The starting design was a 67-residue minibinder with three helices, modelled against an ester cyclase from Bacteroidota.

Target sequence: MNTTNKSIVIDFIEQIWNLNQFEKMDTYISDDFIDYSLPSTLPTNKKGMKNWIIGTGKSFEHKTIIDTIVSEEDNVIVKIKMNLKHIGVWRGINPTDLNIKTEGYRYYKLKNKKITAHWALIDGNAIQNQLIPFKNRNTC

Starting binder sequence: MSEEERERNARTFAAILEEARRYLREHGGSDLARFFVAMLEDIQSKTNFPTREQVDIAEQLLRQLQQ

In silico complex, binder last:
């Protein structure tokens, strides 16, 4: 039975994002992978993506839930929800233990059954609004 | 972001979405293309002030659609 690009992305989200099984990263992510949505403080490669996920886990207990996933040829787009518990510092906000939700989209390209590129649109403003509902949301 | 930047981003995002819709109408899009348009519509429905990140990704998706 052929492994589909859709199933690879589903398994990546579950094993890496949800279960932190980073030793399996090379199963899903190609060596020439580029993440186009990481902050400039991180490298754009596989290590940068891993560090982003680890960093998210330092600030939040997190669970990604897949709402909708569409795959065609080398492209996979997934609509997700994220359940978060604010357990660590995030954007200068001390942990609140609040349970919050956000949602967004991730776009993956694949080649030879490995993820080669990623873009994300996750609603960070929703996270911030739930943590600081009416005061200094940032000083930027 | 400045008010001018917010307005520019909003106009650019709207133009990208309209071009994506036009492409879909003219070429009878795939399931992926329909999902891209639905995603952009969803984002637009949730904010009057798309971020530069949202605009950049919308531009990338439009380029992929037109290939």
């Amino acid at each position: 039975m052929n492994t589909t690009n859709k199933s690879i992305v589903i398994d990546f989200i579950e094993q890496i994002w949800n279960l932190n099984q980073f030793e399996k990263m090379d199963t899903y992510i190609s060596d020439d992978f580029i993440d186009y949505s990481l902050p400039s403080t991180l490298p754009t490669n596989k290590k940068g993506m891993k560090n982003w996920i680890i960093g998210t886990g330092k600030s939040f207990e997190h669970k990604t839930i897949i709402d909708t996933i569409v795959s065609e040829e080398d492209n996979v787009i997934v609509k997700i929800k994220m359940n978060l518990k604010h357990i660590g510092v995030w954007r200068g906000i001390n942990p609140t233990d609040l349970n919050i939700k956000t949602e967004g989209y991730r776009y993956y390209k694949l080649k030879n059954k490995k993820i080669t590129a990623h873009w994300a649109l996750i609603d960070g403003n929703a996270i911030q609004n739930q943590l600081i509902p009416f005061k200094n949301r940032n000083t930027c | 972001m400045s008010e001018e930047e917010r307005e520019r981003n909003a106009r650019t995002f709207a133009a990208i979405l309209e071009e994506a819709r036009r492409y879909l109408r003219e070429h009878g899009g795939s399931d992926l293309a329909r999902f891209f348009v639905a995603m952009l519509e969803d984002i637009q429905s949730k904010t009057n002030f798309p971020t530069r990140e949202q605009v950049d990704i919308a531009e990338q998706l439009l380029r992929q659609l037109q290939q």

Every structure and binding effect described here was predicted by computation rather than measured. Target residues are labelled as such, and all others belong to the binder.

Helices 2 and 3 lay across the target's strands. On helix 2, L32 and F35 covered a patch around target V70 and I77, while M39 and D42 met target Y105. On helix 3, Q54, I57, Q60, L61 and Q64 ran along target L121, W119 and Y107. From the loops, S30 hydrogen-bonded to target E72 and K46 formed a salt bridge with target E103. Each trial altered the best design so far, called the reference.

In trial 1, L32S+M39V made the binder a far poorer predicted partner for the target. L32 had nestled among target V70, E72, N75 and I77, and M39 had rested on target Y105. The variant could not be placed reliably. Both side chains became shorter, so lost nonpolar packing was a plausible cause.

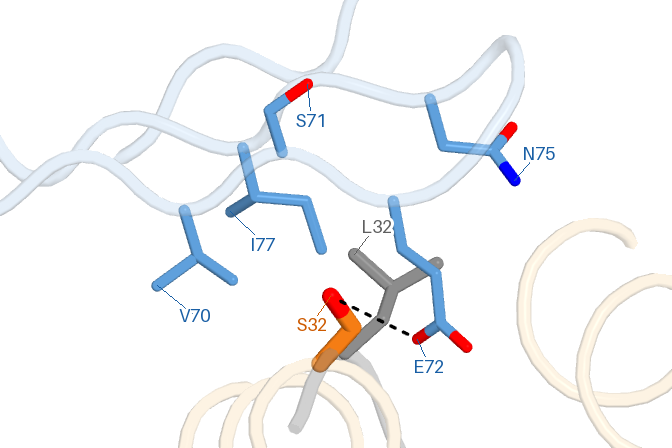
L32S is shown near target V70, S71, E72, N75 and I77, with the old side chain gray, the new one orange and target residues blue. These views use one predicted model apiece and draw its polar contacts as dashes; the description keeps to bonds found in a majority of the models.

In trial 2, the F35D+K46Y variant's predicted engagement faded sharply, leaving no dependable pose. F35 had spanned target T68, V70, I77, K79 and Y105, a surface where a small, charged aspartate would probably be costly to bury. Tyrosine at 46 also could not preserve the salt bridge to target E103.

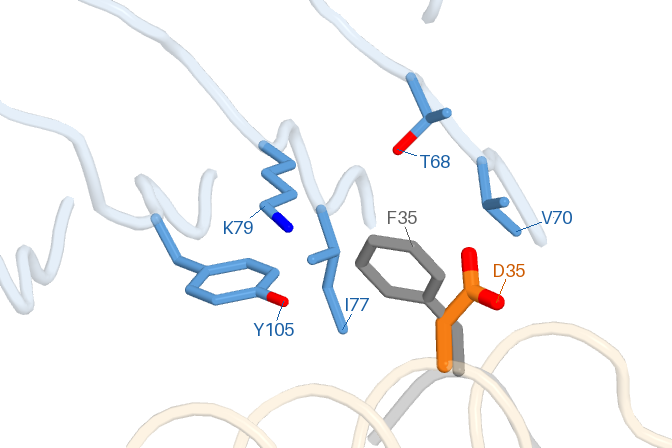
F35D is shown with target T68, V70, I77, K79 and Y105.

In trial 3, the K46R+L61K form was predicted to grip less tightly. R46 kept the salt bridge to target E103 but came near the like charge of target K79. K61 touched target Y107, as leucine had, and also target W119. N48 reached target N125 and Q60 gained a hydrogen bond to target W119, while Q64 lost its bond to target K109. Awkwardly placed charges may have outweighed the added contacts.

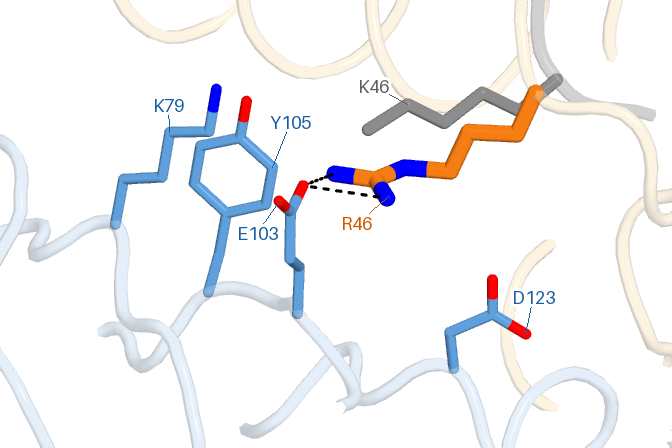
K46R is shown with target K79, E103, Y105 and D123.

In trial 4, F35P+M39L gave a much poorer predicted binder than the reference, with no trustworthy placement. Both original residues had touched target Y105. Proline removed the broad aromatic surface at 35 and, lacking a backbone amide hydrogen, may have distorted helix 2. The effect of M39L could not be separated out.

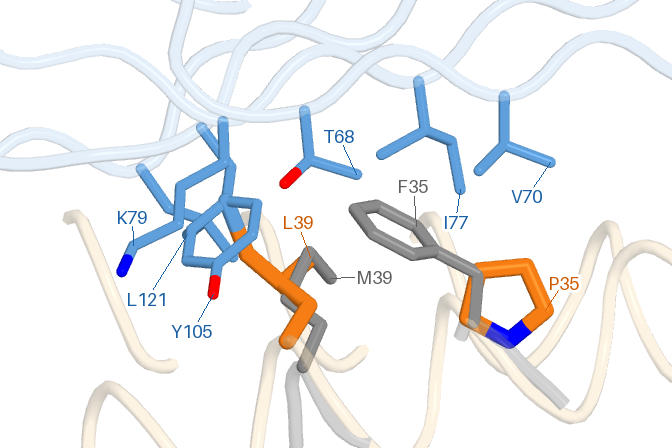
F35P+M39L is shown with target T68, V70, I77, K79, Y105 and L121.

In trial 5, the F36D+L61V variant's computed engagement fell steeply, and its position became uncertain. F36, on helix 2, had made no lasting target contact, so aspartate there may have disturbed the binder's own packing. Valine, shorter than leucine and less suited to helices, may also have weakened the contact with target Y107.

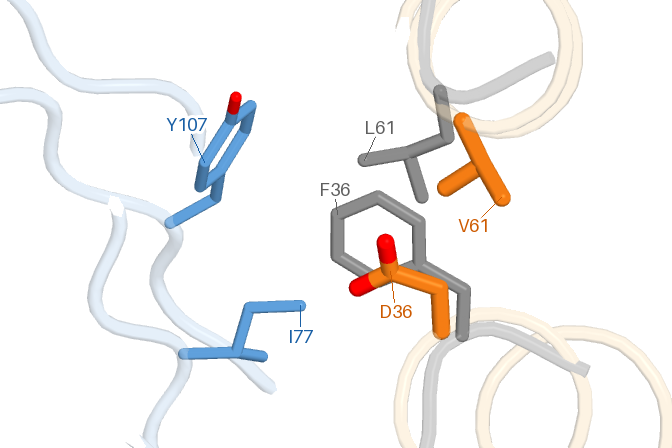
F36D+L61V is overlaid on the earlier design's pose, beside target I77 and Y107.

In trial 6, the F36Y+D42H form was predicted to grip far more tightly. Binder Y36 only grazed target I77. H42 gave up aspartate's salt bridge to target K79, kept the packing and hydrogen bond with target Y105, and added a hydrogen bond to target E103. Elsewhere, M39 reached target L121, while Q60 hydrogen-bonded to target W119 and L61 leaned against that ring. The gain may have reflected better seating of both helices, but neither substitution could be credited alone. Both were carried into the new reference.

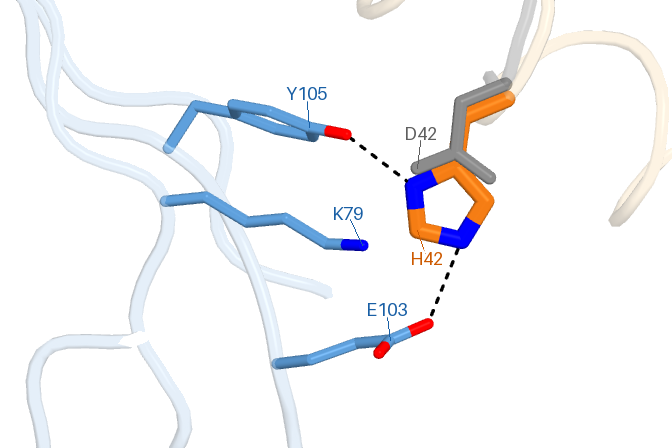
D42H is shown with target K79, E103 and Y105.

In trial 7, D31L+Q64M produced a far weaker predicted binder than this reference. D31, on helix 2, had only brushed target V70 and E72, and Q64 had lain against target Y107 and W119. No reliable pose emerged, so contacts could not explain why these more hydrophobic residues fared badly.

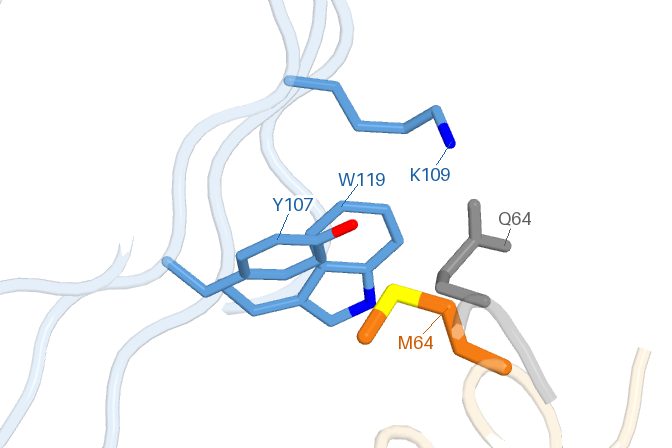
Q64M is shown with target Y107, K109 and W119.

In trial 8, the S30K+Q60F variant's modelled engagement dropped greatly, with no convincing placement. S30 had hydrogen-bonded to target E72, and Q60 to target W119. Lysine near an acid and phenylalanine near a ring can look attractive, but the geometry of the original bonds may have mattered more.

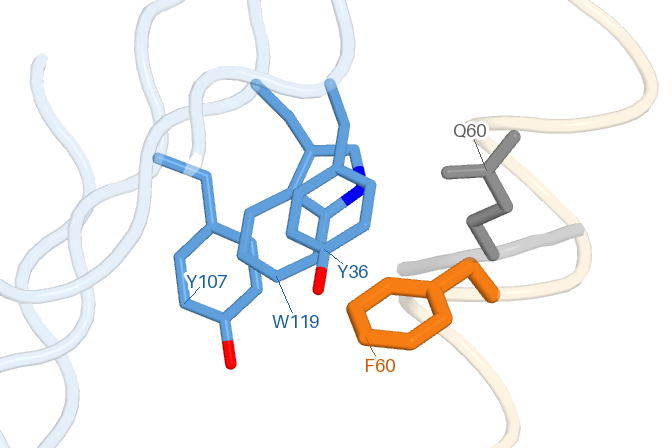
Q60F is shown with target Y36, Y107 and W119.

In trial 9, the F35A+Q64R form was expected to hold much less tightly, and its pose was unresolved. Alanine presumably could not cover target T68, V70, I77 and Y105 as F35 had. Arginine at 64 may also have brought positive charge too near target K109.

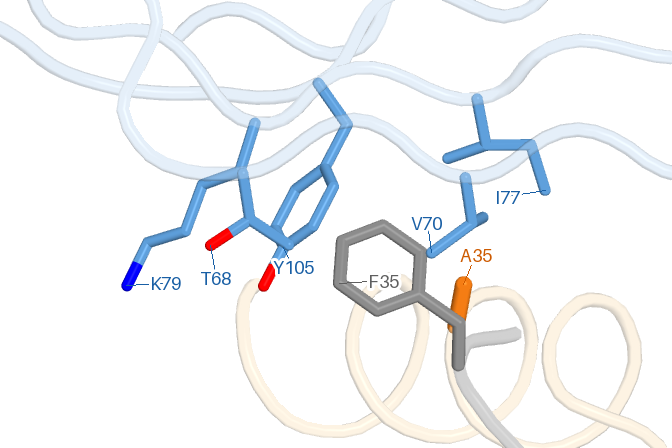
F35A is shown with target T68, V70, I77, K79 and Y105.

In trial 10, H42Y+Q64I made a far poorer predicted binder, which could not be positioned with confidence. Tyrosine may have been too bulky where H42 had bonded to target E103 and Y105. Isoleucine replaced a flexible amide beside target Y107 and W119 with a branched, nonpolar group.

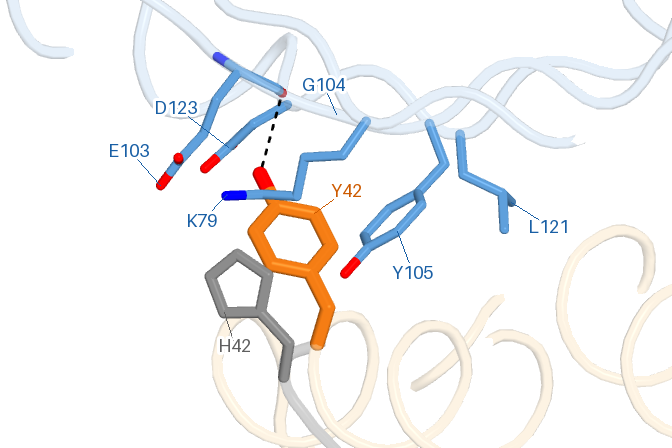
H42Y is shown with target K79, E103, G104, Y105, L121 and D123.

In trial 11, the H42D+Q64W variant's predicted engagement weakened greatly. D42 regained the salt bridge to target K79 and still hydrogen-bonded to target Y105, but lost its packing there and the bond to target E103. W64 touched target Y107 and W119, as glutamine had. However, Q54 parted from target L121 and L61 from target W119, suggesting that the large ring might have shifted helix 3.

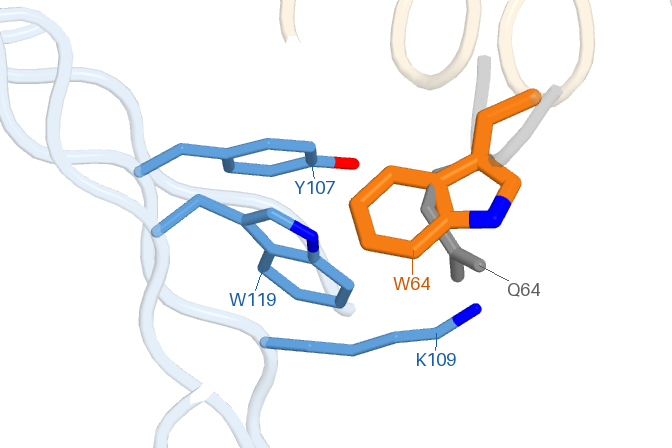
Q64W is shown with target Y107, K109 and W119.

In trial 12, the Q60F+L61F form was computed to grip far more loosely and had no credible pose. Phenylalanine could not reproduce Q60's hydrogen bond to target W119. The added rings may also have crowded target Y107 and W119, against which L61 had fitted.

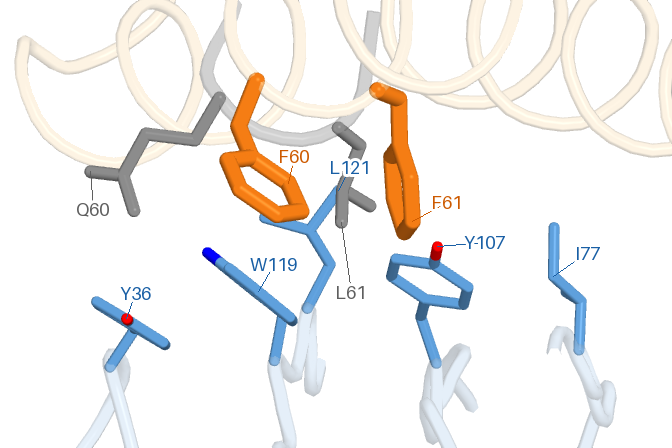
Q60F+L61F is shown with target Y36, I77, Y107, W119 and L121.

In trial 13, S30A+I57V yielded a much weaker predicted binder than the reference. Without the serine hydroxyl, A30 lost the hydrogen bond to target E72 and scarcely reached it. V57 still met target W119 and L121, though perhaps less snugly than isoleucine. Even these small trims together carried a large predicted cost.

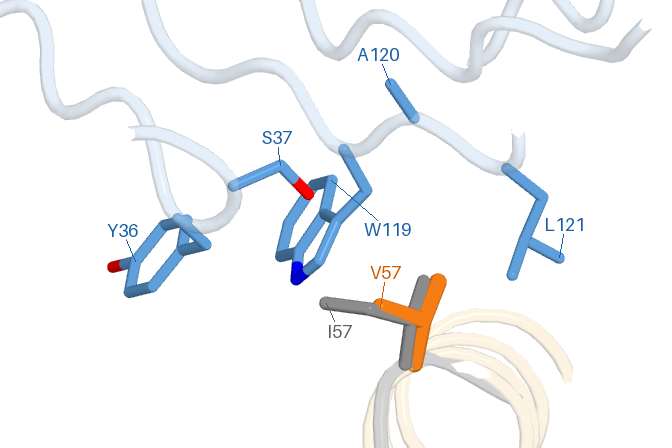
I57V is shown with target Y36, S37, W119, A120 and L121.

In trial 14, the E41Q+N48W variant's predicted engagement intensified. Position 41, on helix 2, had no persistent target contact before or after. In the loop, N48 had also lacked one, whereas W48 spread over target Y105, L121, I122 and D123. H42 gained packing against target E103, I43 met target Y105, and T47 made a backbone hydrogen bond to target N125. The tryptophan's broad surface seemed the likelier contributor, and both substitutions entered the reference.

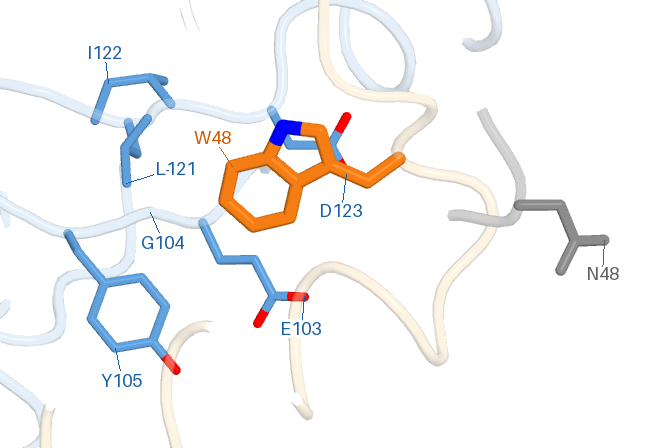
N48W is shown with target E103, G104, Y105, L121, I122 and D123, with the earlier binder overlaid on the variant's pose.

In trial 15, the R6Y+W48K form was predicted to grip much less tightly. Position 6, on helix 1, stayed out of the interface, and K48 retained none of tryptophan's contacts. K46 gained a salt bridge to target D123, but T47 lost its bond to target N125 and Q54 its bond to the backbone of target I122. This supported a role for W48 in anchoring the loop, although R6Y could have contributed.

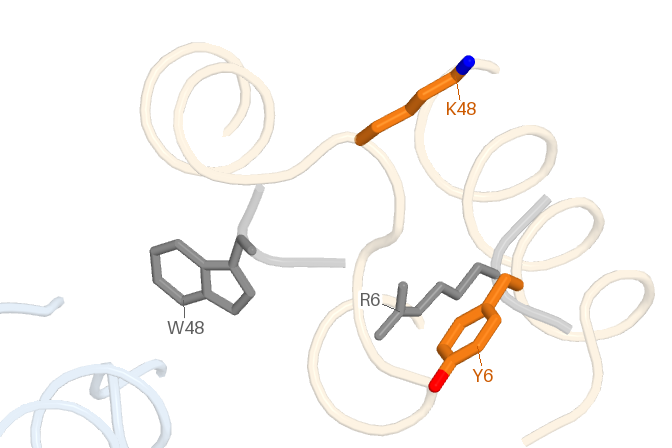
R6Y+W48K is shown with the earlier binder overlaid on the variant's pose and no target residue near enough to draw.

In trial 16, H42D+E59R gave a binder predicted to be roughly equivalent to the reference. D42 kept its packing and hydrogen bond with target Y105 and formed a salt bridge with target K79, but faced the like charge of target E103 instead of bonding to it. K46 pressed against target E103 and approached the positive target K79. Position 59, on helix 3, made no stable contact either way. Gains and penalties may have cancelled, suggesting that histidine was not essential here. The reference was retained.

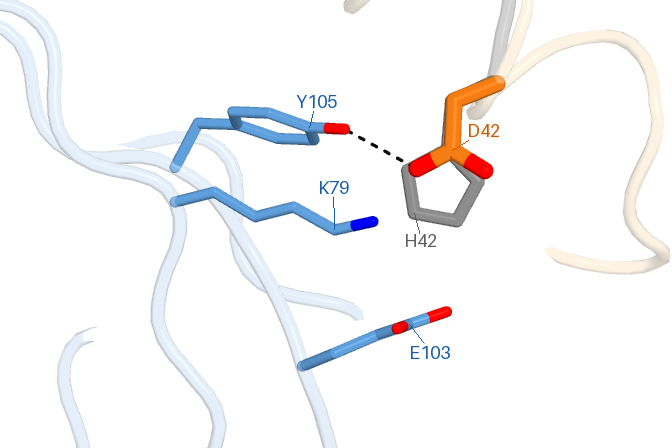
H42D is shown with target K79, E103 and Y105.

In trial 17, the L32N+K46T variant's computed engagement faded severely, leaving its placement in doubt. Asparagine put a polar amide where leucine had covered target V70 and I77, and threonine could not form the salt bridge to target E103. Either loss could have been responsible.

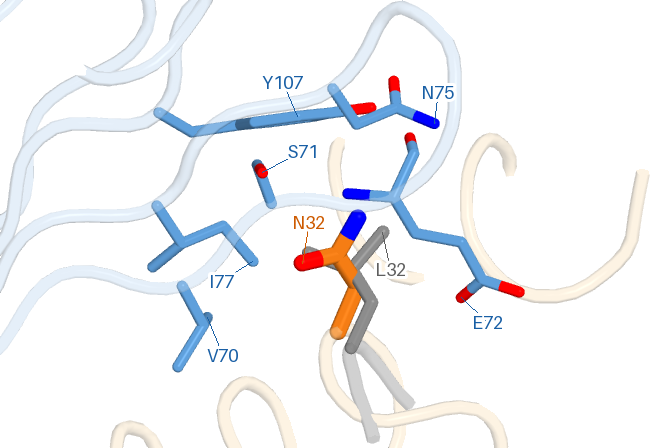
L32N is shown with target V70, S71, E72, N75, I77 and Y107.

The best design overall was that of trial 14, carrying F36Y+E41Q+D42H+N48W. It was predicted to bind far better than the starting design, and its interface was modelled with confidence.

Final binder sequence: MSEEERERNARTFAAILEEARRYLREHGGSDLARFYVAMLQHIQSKTWFPTREQVDIAEQLLRQLQQ

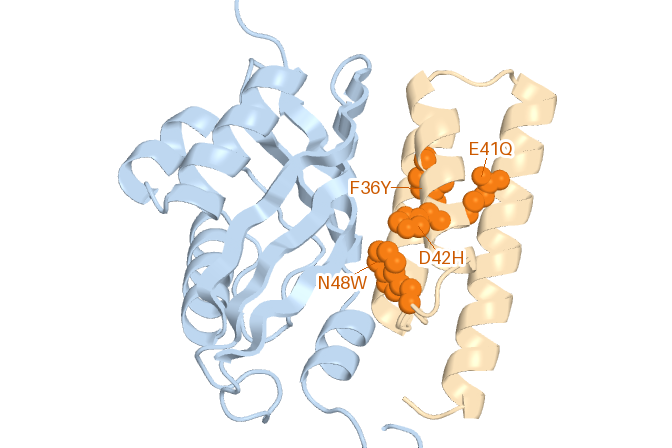
The final complex is shown with the target pale blue, the binder pale orange and side chains that differ from the start as orange spheres.

Because substitutions came in pairs, the preferences at individual positions remained inferences. The predictions favored broad hydrophobic coverage: leucine at 32 and an aromatic ring at 35 over target V70 and I77, and M39, I43 and a large ring at 48 over target Y105 and L121. Along helix 3, they favored aliphatic I57 and L61 against target W119.

Around that core, they favored well-placed polar groups: a hydroxyl at 30 for target E72, lysine at 46 for target E103, and glutamines at 54, 60 and 64 for the target's I122 backbone, W119 and K109, respectively. Position 42 suited a hydrogen-bonding partner for target Y105, either histidine or, in some settings, aspartate. The changes to avoid were shrinking the hydrophobic anchors or making them polar, putting proline in helix 2, and placing bulky rings at 60, 61 or 64.